Designing a minibinder for a bacterial DUF2203 domain-containing protein

Target sequence: MTIETKYFTPLEACNTLPLVKKIVKDILDTSREMKLLADDFGVKDINNNPRLRKMADEINGFISELEEIGCFYKDWNFTIGLVDFPAVIDNREVMLCWKSDEDDIKFYHDIDSGYSGRKPIPEEYLNS

Starting binder, 94 residues: EIKVEDLKDKVFEEMPEILNQNHPIAFFVFRSYLEEAFEEYSEIDEDFGSLFQRYDKKLERIIESPNPEEALKKLIETFLKELDELAEKYEEKQ

Predicted structure:
Amino acid sequence: MTIETKYFTPLEACNTLPLVKKIVKDILDTSREMKLLADDFGVKDINNNPRLRKMADEINGFISELEEIGCFYKDWNFTIGLVDFPAVIDNREVMLCWKSDEDDIKFYHDIDSGYSGRKPIPEEYLNS
Amino acid sequence: EIKVEDLKDKVFEEMPEILNQNHPIAFFVFRSYLEEAFEEYSEIDEDFGSLFQRYDKKLERIIESPNPEEALKKLIETFLKELDELAEKYEEKQ
């Protein structure tokens, strides 16, 4: 099933961010509970734990909600909460990048890089 | 002394299926395995300790990948291959 890519302006991404923040909070809260529960079990018991599997399914559901909005969850360590929004800057496809402790969307990276390649969004694009 | 059977426990035999169905649980399983294996084997055999430590560091850096889900899948697959190769060499020295 292929979903057509939505491209955000920085302003559109910022307007969407209150909803994205709620979904990311659900992801991080659920992953925190999974980490606590996983620490109580040995490696052999984690896969056969119905409660851990249910929480993993819930996280997958939350990730799908972000994809329906048109953005992508990128923090597969489940520690900081990181979301990319496809965008175009200077006629190039990029990803606007939001980390969960940031109040607003102020950074982007090239499609073929990740979090470490983040650059500030030029001011002329922030109100587009 | 290192028992290869303990290193290749059932969880890692099921890891490819887990990755395809429940990606978040694969992350937690792999992280827990690396931590326990490093603690158990790092002072027994330098090559096994180094292997577990290298992959723990690689796991921490997954968010730097443009496609972290695919990166995690490839990381686990590569780890399993290196572990098999190291275990085979270890058994040949016994």
């Amino acid at each position: 099933m292929t979903i057509e890519t939505k491209y955000f302006t920085p302003l559109e991404a910022c307007n969407t961010l209150p909803l994205v923040k709620k979904i990311v909070k659900d992801i991080l809260d659920t992953s925190r509970e999974m980490k606590l529960l996983a620490d109580d079990f040995g490696v052999k018991d984690i896969n056969n734990n119905p409660r851990l599997r249910k929480m993993a399914d819930e996280i997958n559901g939350f990730i799908s909600e972000l994809e329906e909005i048109g953005c992508f969850y990128k923090d597969w360590n489940f520690t900081i909460g990181l979301v990319d929004f496809p965008a175009v800057i200077d006629n190039r496809e990029v990803m606007l990048c939001w980390k969960s402790d940031e109040d607003d969307i102020k950074f982007y990276h090239d499609i073929d890089s990740g979090y470490s390649g983040r650059k500030p969004i030029p001011e002329e694009y922030l109100n587009s | 002394e290192i028992k290869v059977e303990d290193l290749k426990d059932k969880v890692f035999e099921e890891m490819p299926e887990i990755l395809n169905q429940n990606h978040p649980i694969a992350f937690f399983v792999f992280r827990s395995y690396l931590e326990e294996a490093f603690e158990e084997y790092s002072e027994i055999d330098e090559d096994f300790g180094s292997l577990f430590q290298r992959y723990d560091k690689k796991l921490e850096r997954i968010i730097e990948s443009p496609n972290p889900e695919e990166a995690l899948k490839k990381l686990i697959e590569t780890f399993l291959k290196e572990l098999d190769e190291l275990a085979e060499k270890y058994e040949e020295k016994q």

The site combines a helical face of the target, including Met34, Ile46 and Ile59, with loops at Lys74 to Phe78 and Asp112 to Ser116. The binder meets it mainly through helix 2 and the stretch from late helix 3 into helix 4. All structures and binding outcomes here are computed predictions, not measurements. Each round mutates the best binder so far, called the parent.

Round 1. Is the p.Asn22Val, p.Ile25Val variant predicted to bind worse than the parent? Result: Yes, it is worse. The binder's loop residue Asn22 grazes target Ala56, Asp57 and Asn60, while Ile25 in helix 2 rests on target Ile46. The variant cannot be placed reliably, so its contacts are unknown. Losing a polar group or shortening a hydrophobic contact could each be responsible.

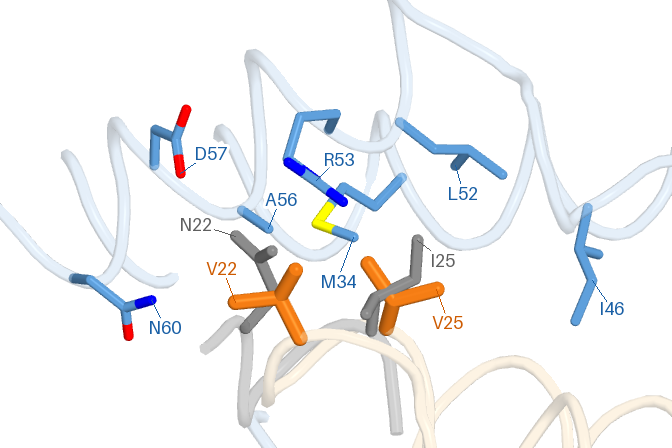
Mutations p.Asn22Val and p.Ile25Val near target Ile46, Ala56 and Asn60, with old side chains gray, new ones orange and target residues blue. Only one of the repeated predictions is pictured each time, with dashes for its possible hydrogen bonds; the text goes by what most predictions agree on, which may be fewer bonds.

Round 2. How does predicted binding shift, if at all, with p.Val11Phe and p.Pro66Trp? Result: It shifts downward. Position 11 in helix 1 loses a faint contact with target Val43. In the loop after helix 3, Pro66 lies against target Asp112 and Ser113 and makes a backbone hydrogen bond to Lys74. Trp66 keeps only Asp112, and the binder moves, suggesting that the large ring fits poorly.

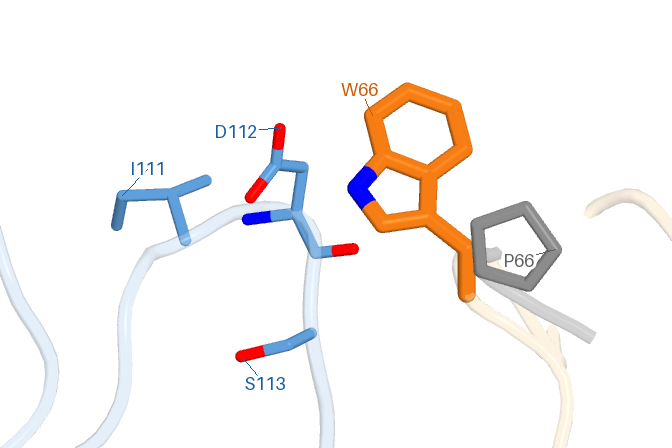
Mutation p.Pro66Trp near target Asp112 and Ser113, with the old binder laid onto the new pose.

Round 3. Does the p.Pro24Asp, p.Tyr33His variant gain or lose predicted affinity? Result: It loses a great deal. In helix 2, Pro24 nestles among target Ala56, Ile59, Asn60, Trp76 and Phe78, whereas Tyr33 only brushes Val43. No dependable pose emerges. Placing a charge in Pro24's largely hydrophobic pocket is the likelier cause, though the mutations are not separated.

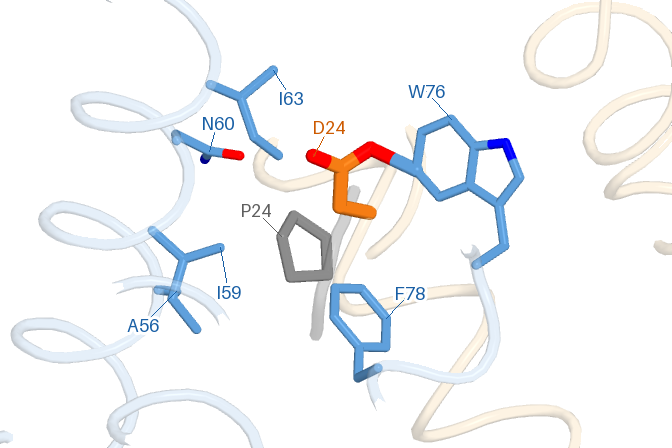
Mutation p.Pro24Asp among target Ile59, Trp76 and Phe78.

Round 4. Does the p.Glu17Leu, p.Ile63Asn variant retain less predicted affinity than the parent? Result: No, it holds more. Leu17 in helix 1 adds just a light touch on target Asn47. In helix 3, Ile63 simply leans on target Asp75; Asn63 hydrogen-bonds to Asp75 and the Trp76 backbone and reaches Leu82. An amide plausibly suits this polar spot, and binder Arg31 also gains a salt bridge with target Asp39. Both mutations carry forward.

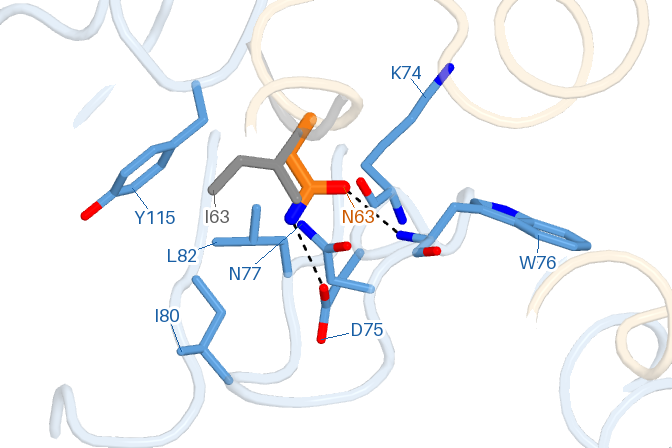
Mutation p.Ile63Asn beside target Asp75, Trp76 and Leu82.

Round 5. Is the p.Pro24Asp, p.Phe27Met, p.Ile62Tyr variant predicted to bind worse than the parent? Result: Yes, far worse. Besides Pro24's pocket, this alters Phe27 in helix 2, against target Lys35, Asn77 and Phe78, and Ile62 in helix 3, against Trp76 and Asn77. The variant's placement is uncertain. Asp24, shared with round 3, is the main suspect.

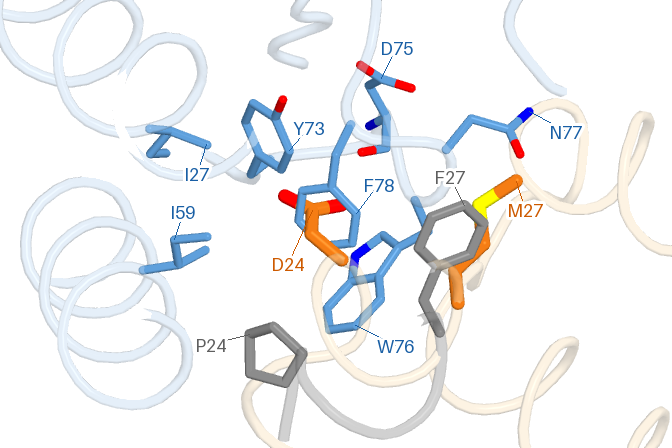
Mutations p.Pro24Asp and p.Phe27Met near target Trp76, Asn77 and Phe78, with the variant laid onto the parent's pose.

Round 6. How does predicted binding shift with p.Leu17Ile, p.Ile25Arg and p.Pro66Glu? Result: It shifts downward. Ile17 loses the touch on target Asn47. In this parent, Ile25 sits against target Arg53 and Ala56; Arg25 hydrogen-bonds to Asn47 but brings positive charge close to Arg53. Glu66 gives up proline's backbone bond and only skims target Lys74 and Asp112. Repulsion and a looser loop may both contribute.

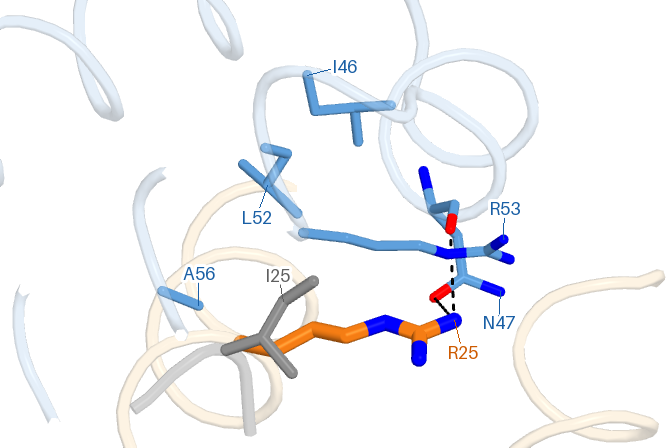
Mutation p.Ile25Arg near target Asn47, Arg53 and Ala56.

Round 7. Does the p.Phe28Leu, p.Pro68Gln variant gain or lose predicted affinity? Result: It loses affinity. Phe28 in helix 2 spans target Ser31, Met34, Lys35 and Phe78, but the smaller leucine reaches only Phe78. In helix 4, Gln68 keeps proline's contacts with target Lys74 and Trp76 and bonds to the Lys74 backbone. The binder shifts, perhaps because leucine underfills the space or because proline's rigidity is gone.

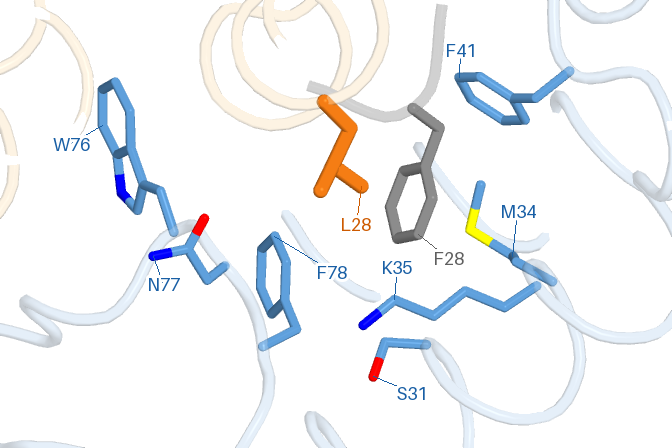
Mutation p.Phe28Leu near target Ser31, Met34, Lys35 and Phe78.

Round 8. Does the p.Asn63Thr, p.Glu64Gly variant retain less predicted affinity than the parent? Result: Yes, it retains less. Thr63 still bonds to target Asp75 but loses Leu82 and the Trp76 backbone. Gly64 trades slight contact with target Gly114 and Ser116 for backbone bonds to Lys74 and Tyr115. Threonine may lack the reach, and glycine may loosen helix 3.

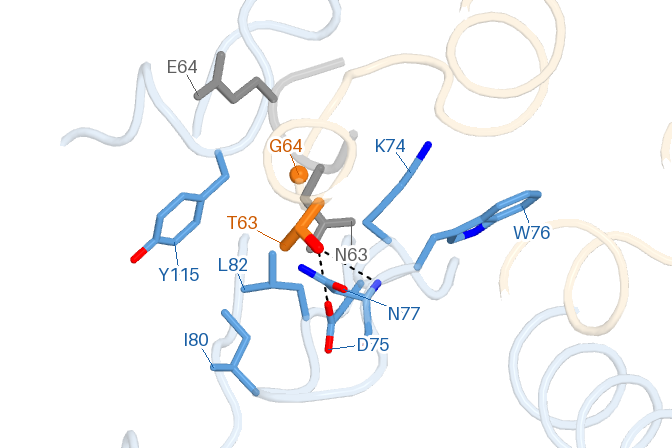
Mutations p.Asn63Thr and p.Glu64Gly near target Lys74, Asp75, Trp76 and Tyr115.

Round 9. Is the p.Pro16Gly, p.Glu69Lys variant predicted to bind worse than the parent? Result: No, it is better. Position 16 in helix 1 has no lasting target contact either way, and Lys69 in helix 4 lies against target Trp76 just as glutamate does. The contacts do not explain the gain. Both mutations carry forward.

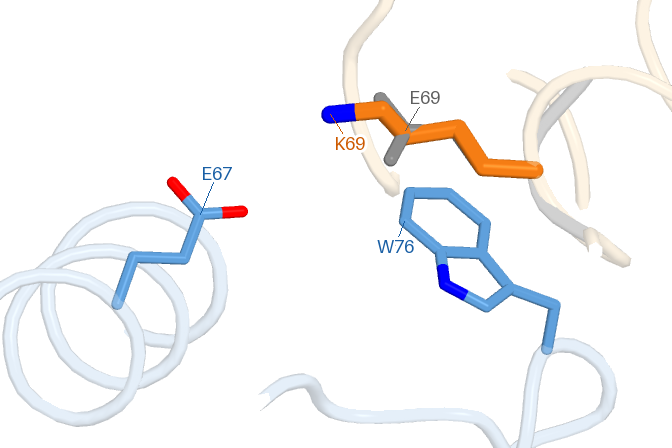
Mutation p.Glu69Lys near target Glu67 and Trp76.

Round 10. How does predicted binding shift with p.Glu14Gln, p.Phe27Ser and p.Pro68Gln? Result: It hardly shifts, and the parent stays. Position 14 in helix 1 moves its faint contact from target Asn47 to Lys44 and Asp45. Ser27 exchanges the ring's contacts with target Asn77 and Phe78 for a hydrogen bond to the Trp76 backbone, and Gln68 bonds to Lys74. Binder His23 loses target Ala56 and Asp57, so gains and losses may cancel.

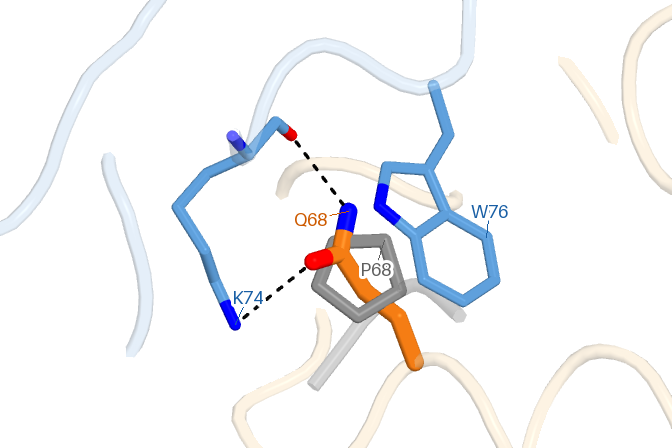
Mutation p.Pro68Gln beside target Lys74 and Trp76.

Round 11. Does the p.Glu36Ala, p.Pro66Gly, p.Pro68Gln variant gain or lose predicted affinity? Result: It loses heavily. Ala36 in helix 2 drops a marginal contact with target Lys44. Gly66 loses the backbone bond to target Lys74 and only grazes Asp112 and Ser113. Gln68 again bonds to Lys74, yet the binder moves. Removing both prolines probably leaves this corner too flexible.

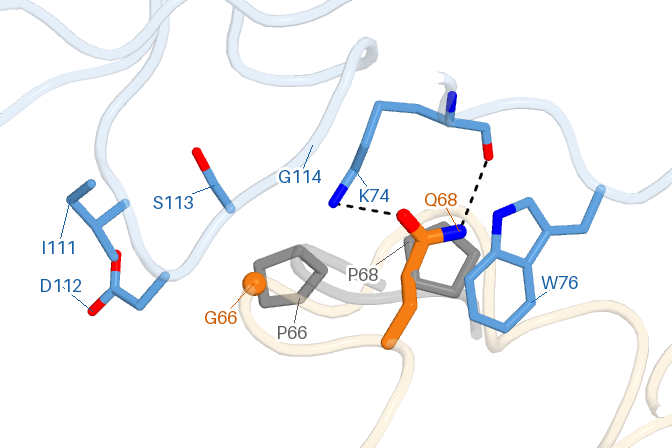
Mutations p.Pro66Gly and p.Pro68Gln near target Lys74, Trp76, Asp112 and Ser113.

Round 12. Does the p.Glu14Gln, p.Pro68Gln variant retain less predicted affinity than the parent? Result: Yes, far less. Gln14 bonds to the target's Lys44 backbone, and Gln68 to Lys74 and Trp76, while binder His23 again loses Ala56 and Asp57. Added hydrogen bonds evidently guarantee nothing. This is round 10 without p.Phe27Ser, so Ser27 makes a large favorable difference in that background.

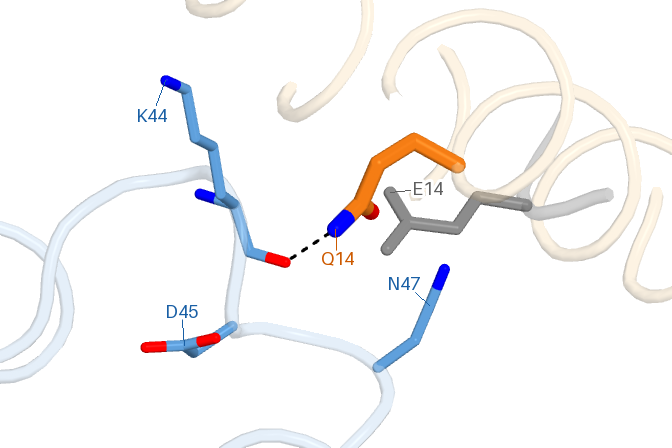
Mutation p.Glu14Gln beside target Lys44, Asp45 and Asn47.

Round 13. Is the p.Ile18Thr, p.Phe27Ser, p.Val29Leu variant predicted to bind worse than the parent? Result: No, it is about equivalent, and the parent stays. Thr18 in helix 1 turns a light touch on target Asn47 into a hydrogen bond. Ser27 bonds to the target's Trp76 backbone and keeps Phe78, while Leu29 in helix 2 extends from Ile46 to Asn47. Contacts lost by binder His23, Ile25 and Phe28 may offset these additions.

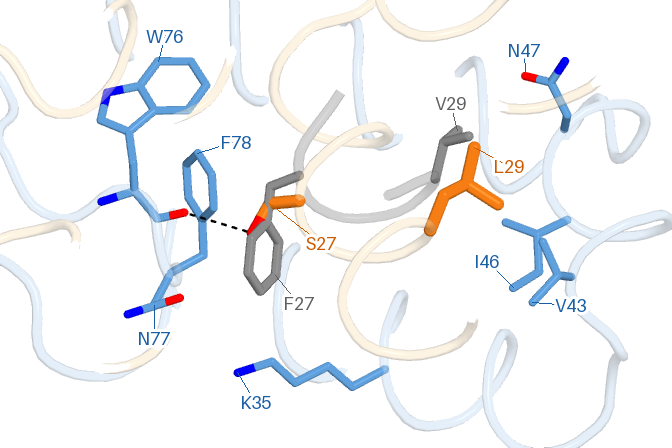
Mutations p.Phe27Ser and p.Val29Leu near target Ile46, Asn47, Trp76 and Phe78.

Round 14. How does predicted binding shift with p.His23Pro and p.Pro66Gly? Result: It shifts downward. His23, in the loop before helix 2, contacts target Ala56 and Asn60 and hydrogen-bonds to Asp57; Pro23 meets Trp76 instead. Gly66 keeps the backbone bond to target Lys74 but, lacking a side chain, leaves Asp112 and Ser113. Either loss could matter.

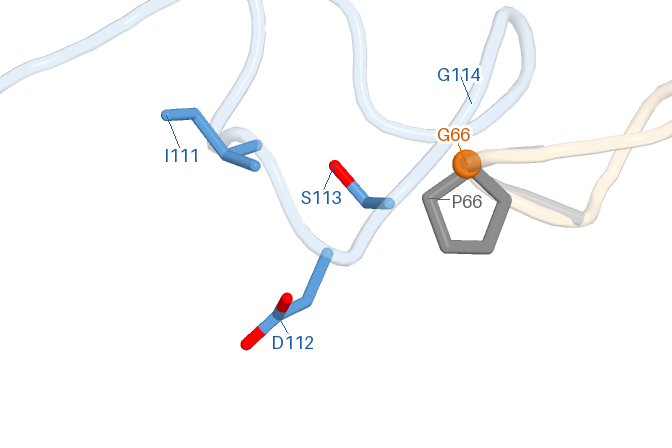
Mutation p.Pro66Gly near target Asp112 and Ser113.

Round 15. Does the p.His23Pro, p.Phe27Ala, p.Lys69Glu variant gain or lose predicted affinity? Result: Neither; it is about unchanged, and the parent stays. Pro23 again swaps histidine's contacts for target Trp76, but binder Asn22 now bonds to Asp57 and Asn60, perhaps compensating. Ala27 merely brushes target Trp76 and Phe78, and Glu69 still meets Trp76. Tolerance of Pro23 here points toward Gly66 in round 14, without proving it.

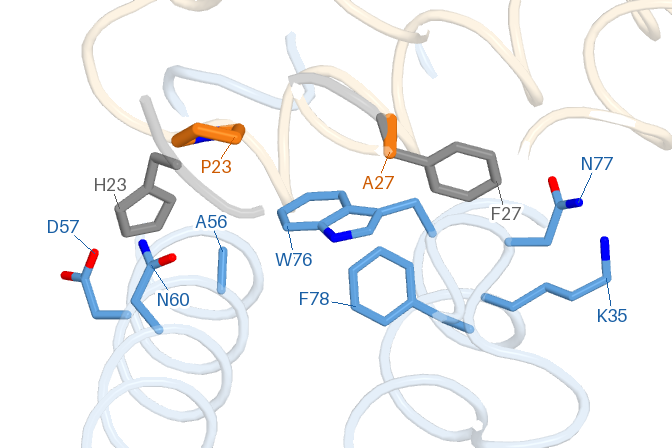
Mutations p.His23Pro and p.Phe27Ala near target Asp57, Trp76 and Phe78.

Round 16. Does the p.Ile18Thr, p.Phe27Ser, p.Glu64Asp variant retain less predicted affinity than the parent? Result: No, it holds more. Thr18, like isoleucine, only grazes target Asn47, and Ser27 again bonds to the Trp76 backbone. Where Glu64 skims target Gly114, Asp64 makes a backbone bond with it and rests on Ser116. Binder Leu59 and Asn63 add backbone bonds to target Asn77 and Tyr115. Compared with round 13, the advantage lies in adding Asp64, keeping Val29, or both; the shorter acid may let helix 3 sit closer. All three mutations carry forward.

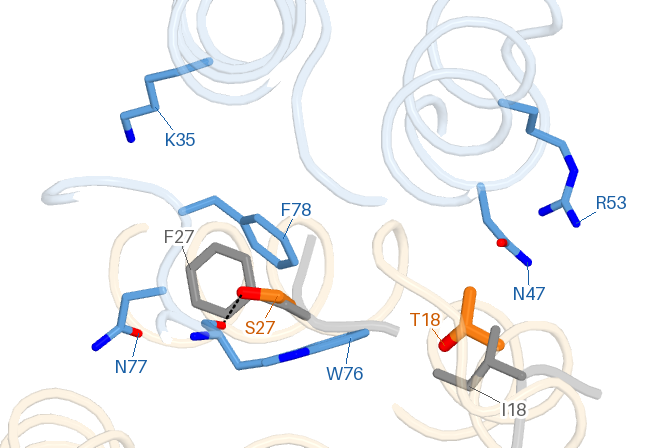
Mutations p.Phe27Ser and p.Ile18Thr near target Asn47, Trp76 and Phe78.

Round 17. Is the p.Lys3Asp, p.Val4Ala, p.Glu14Gln variant predicted to bind worse than the parent? Result: No, it is about equivalent, and the parent stays. Positions 3 and 4, near the binder's N-terminus, have no lasting target contact. Glu14 lies against target Val43 and Lys44, with a backbone bond to Asn47; Gln14 bonds to the Val43 and Lys44 backbones and touches Asn47. This tolerance makes Gln68 the likelier liability in round 12.

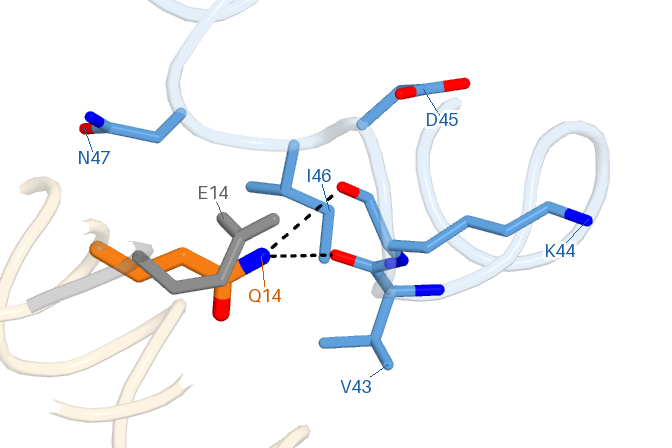
Mutation p.Glu14Gln near target Val43, Lys44 and Asn47.

Round 18. How does predicted binding shift with p.Pro24Leu, p.Asp64Asn and p.Pro68Gln? Result: It shifts sharply downward. The mutations alter the binder's contacts with the target's Ile59 and Phe78 pocket, Gly114 and Ser116, and Lys74 and Trp76, respectively. No trustworthy pose is found. Even a hydrophobic residue may fail to replace proline's compact ring at 24, although Asn64 or Gln68 could also be responsible.

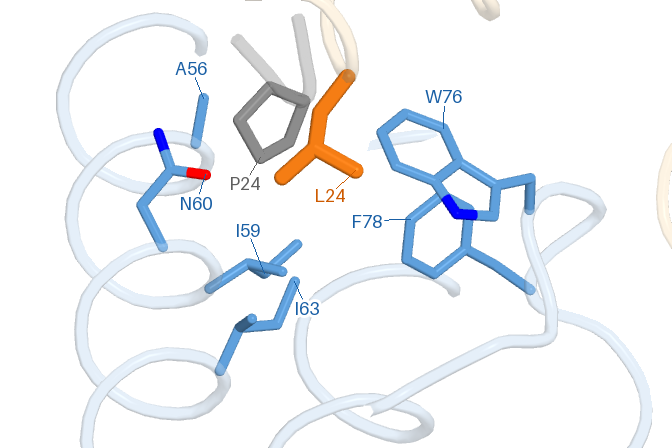
Mutation p.Pro24Leu among target Ile59, Asn60, Trp76 and Phe78.

The best design comes from round 16 and combines p.Pro16Gly, p.Glu17Leu, p.Ile18Thr, p.Phe27Ser, p.Ile63Asn, p.Glu64Asp and p.Glu69Lys. It is predicted to bind far better than the starting binder, with a confidently modelled interface.

Final binder: EIKVEDLKDKVFEEMGLTLNQNHPIASFVFRSYLEEAFEEYSEIDEDFGSLFQRYDKKLERINDSPNPKEALKKLIETFLKELDELAEKYEEKQ

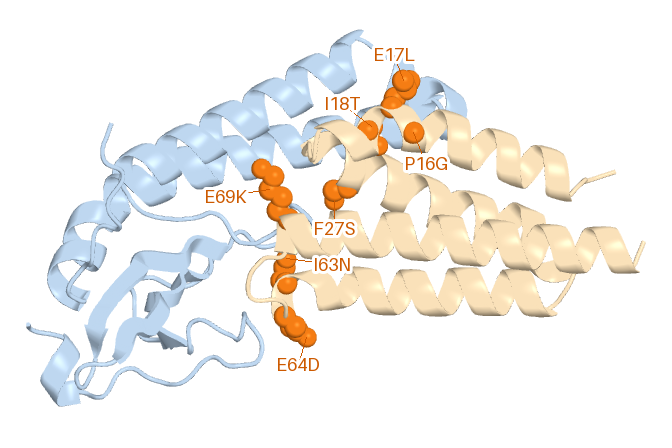
The whole final complex, with the target pale blue, the binder pale orange and side chains that differ from the start as orange spheres.

Since every round combines mutations, most lessons about single positions are inferences. The predictions favor a hydrophobic center on helix 2: compact Pro24 among target Ile59, Trp76 and Phe78, aromatic Phe28 across Ser31, Met34 and Phe78, Ile25 against Arg53 and Ala56, and Val29 on Ile46. Around it, they favor small polar side chains: Ser27 for the target's Trp76 backbone, Asn63 for Asp75 and Trp76, and Asp64 beside Gly114 and Ser116. Rigid prolines at binder positions 66 and 68 appear to suit target Lys74, Trp76, Asp112 and Ser113, while positions 14 and 23 seem more forgiving.

The predictions argue against replacing Pro24 or Pro66, shrinking Phe28 or Asn63, and placing positive charge at 25 beside target Arg53. They also disfavor trading Pro68 for glutamine, which adds hydrogen bonds yet never appears in an improved design.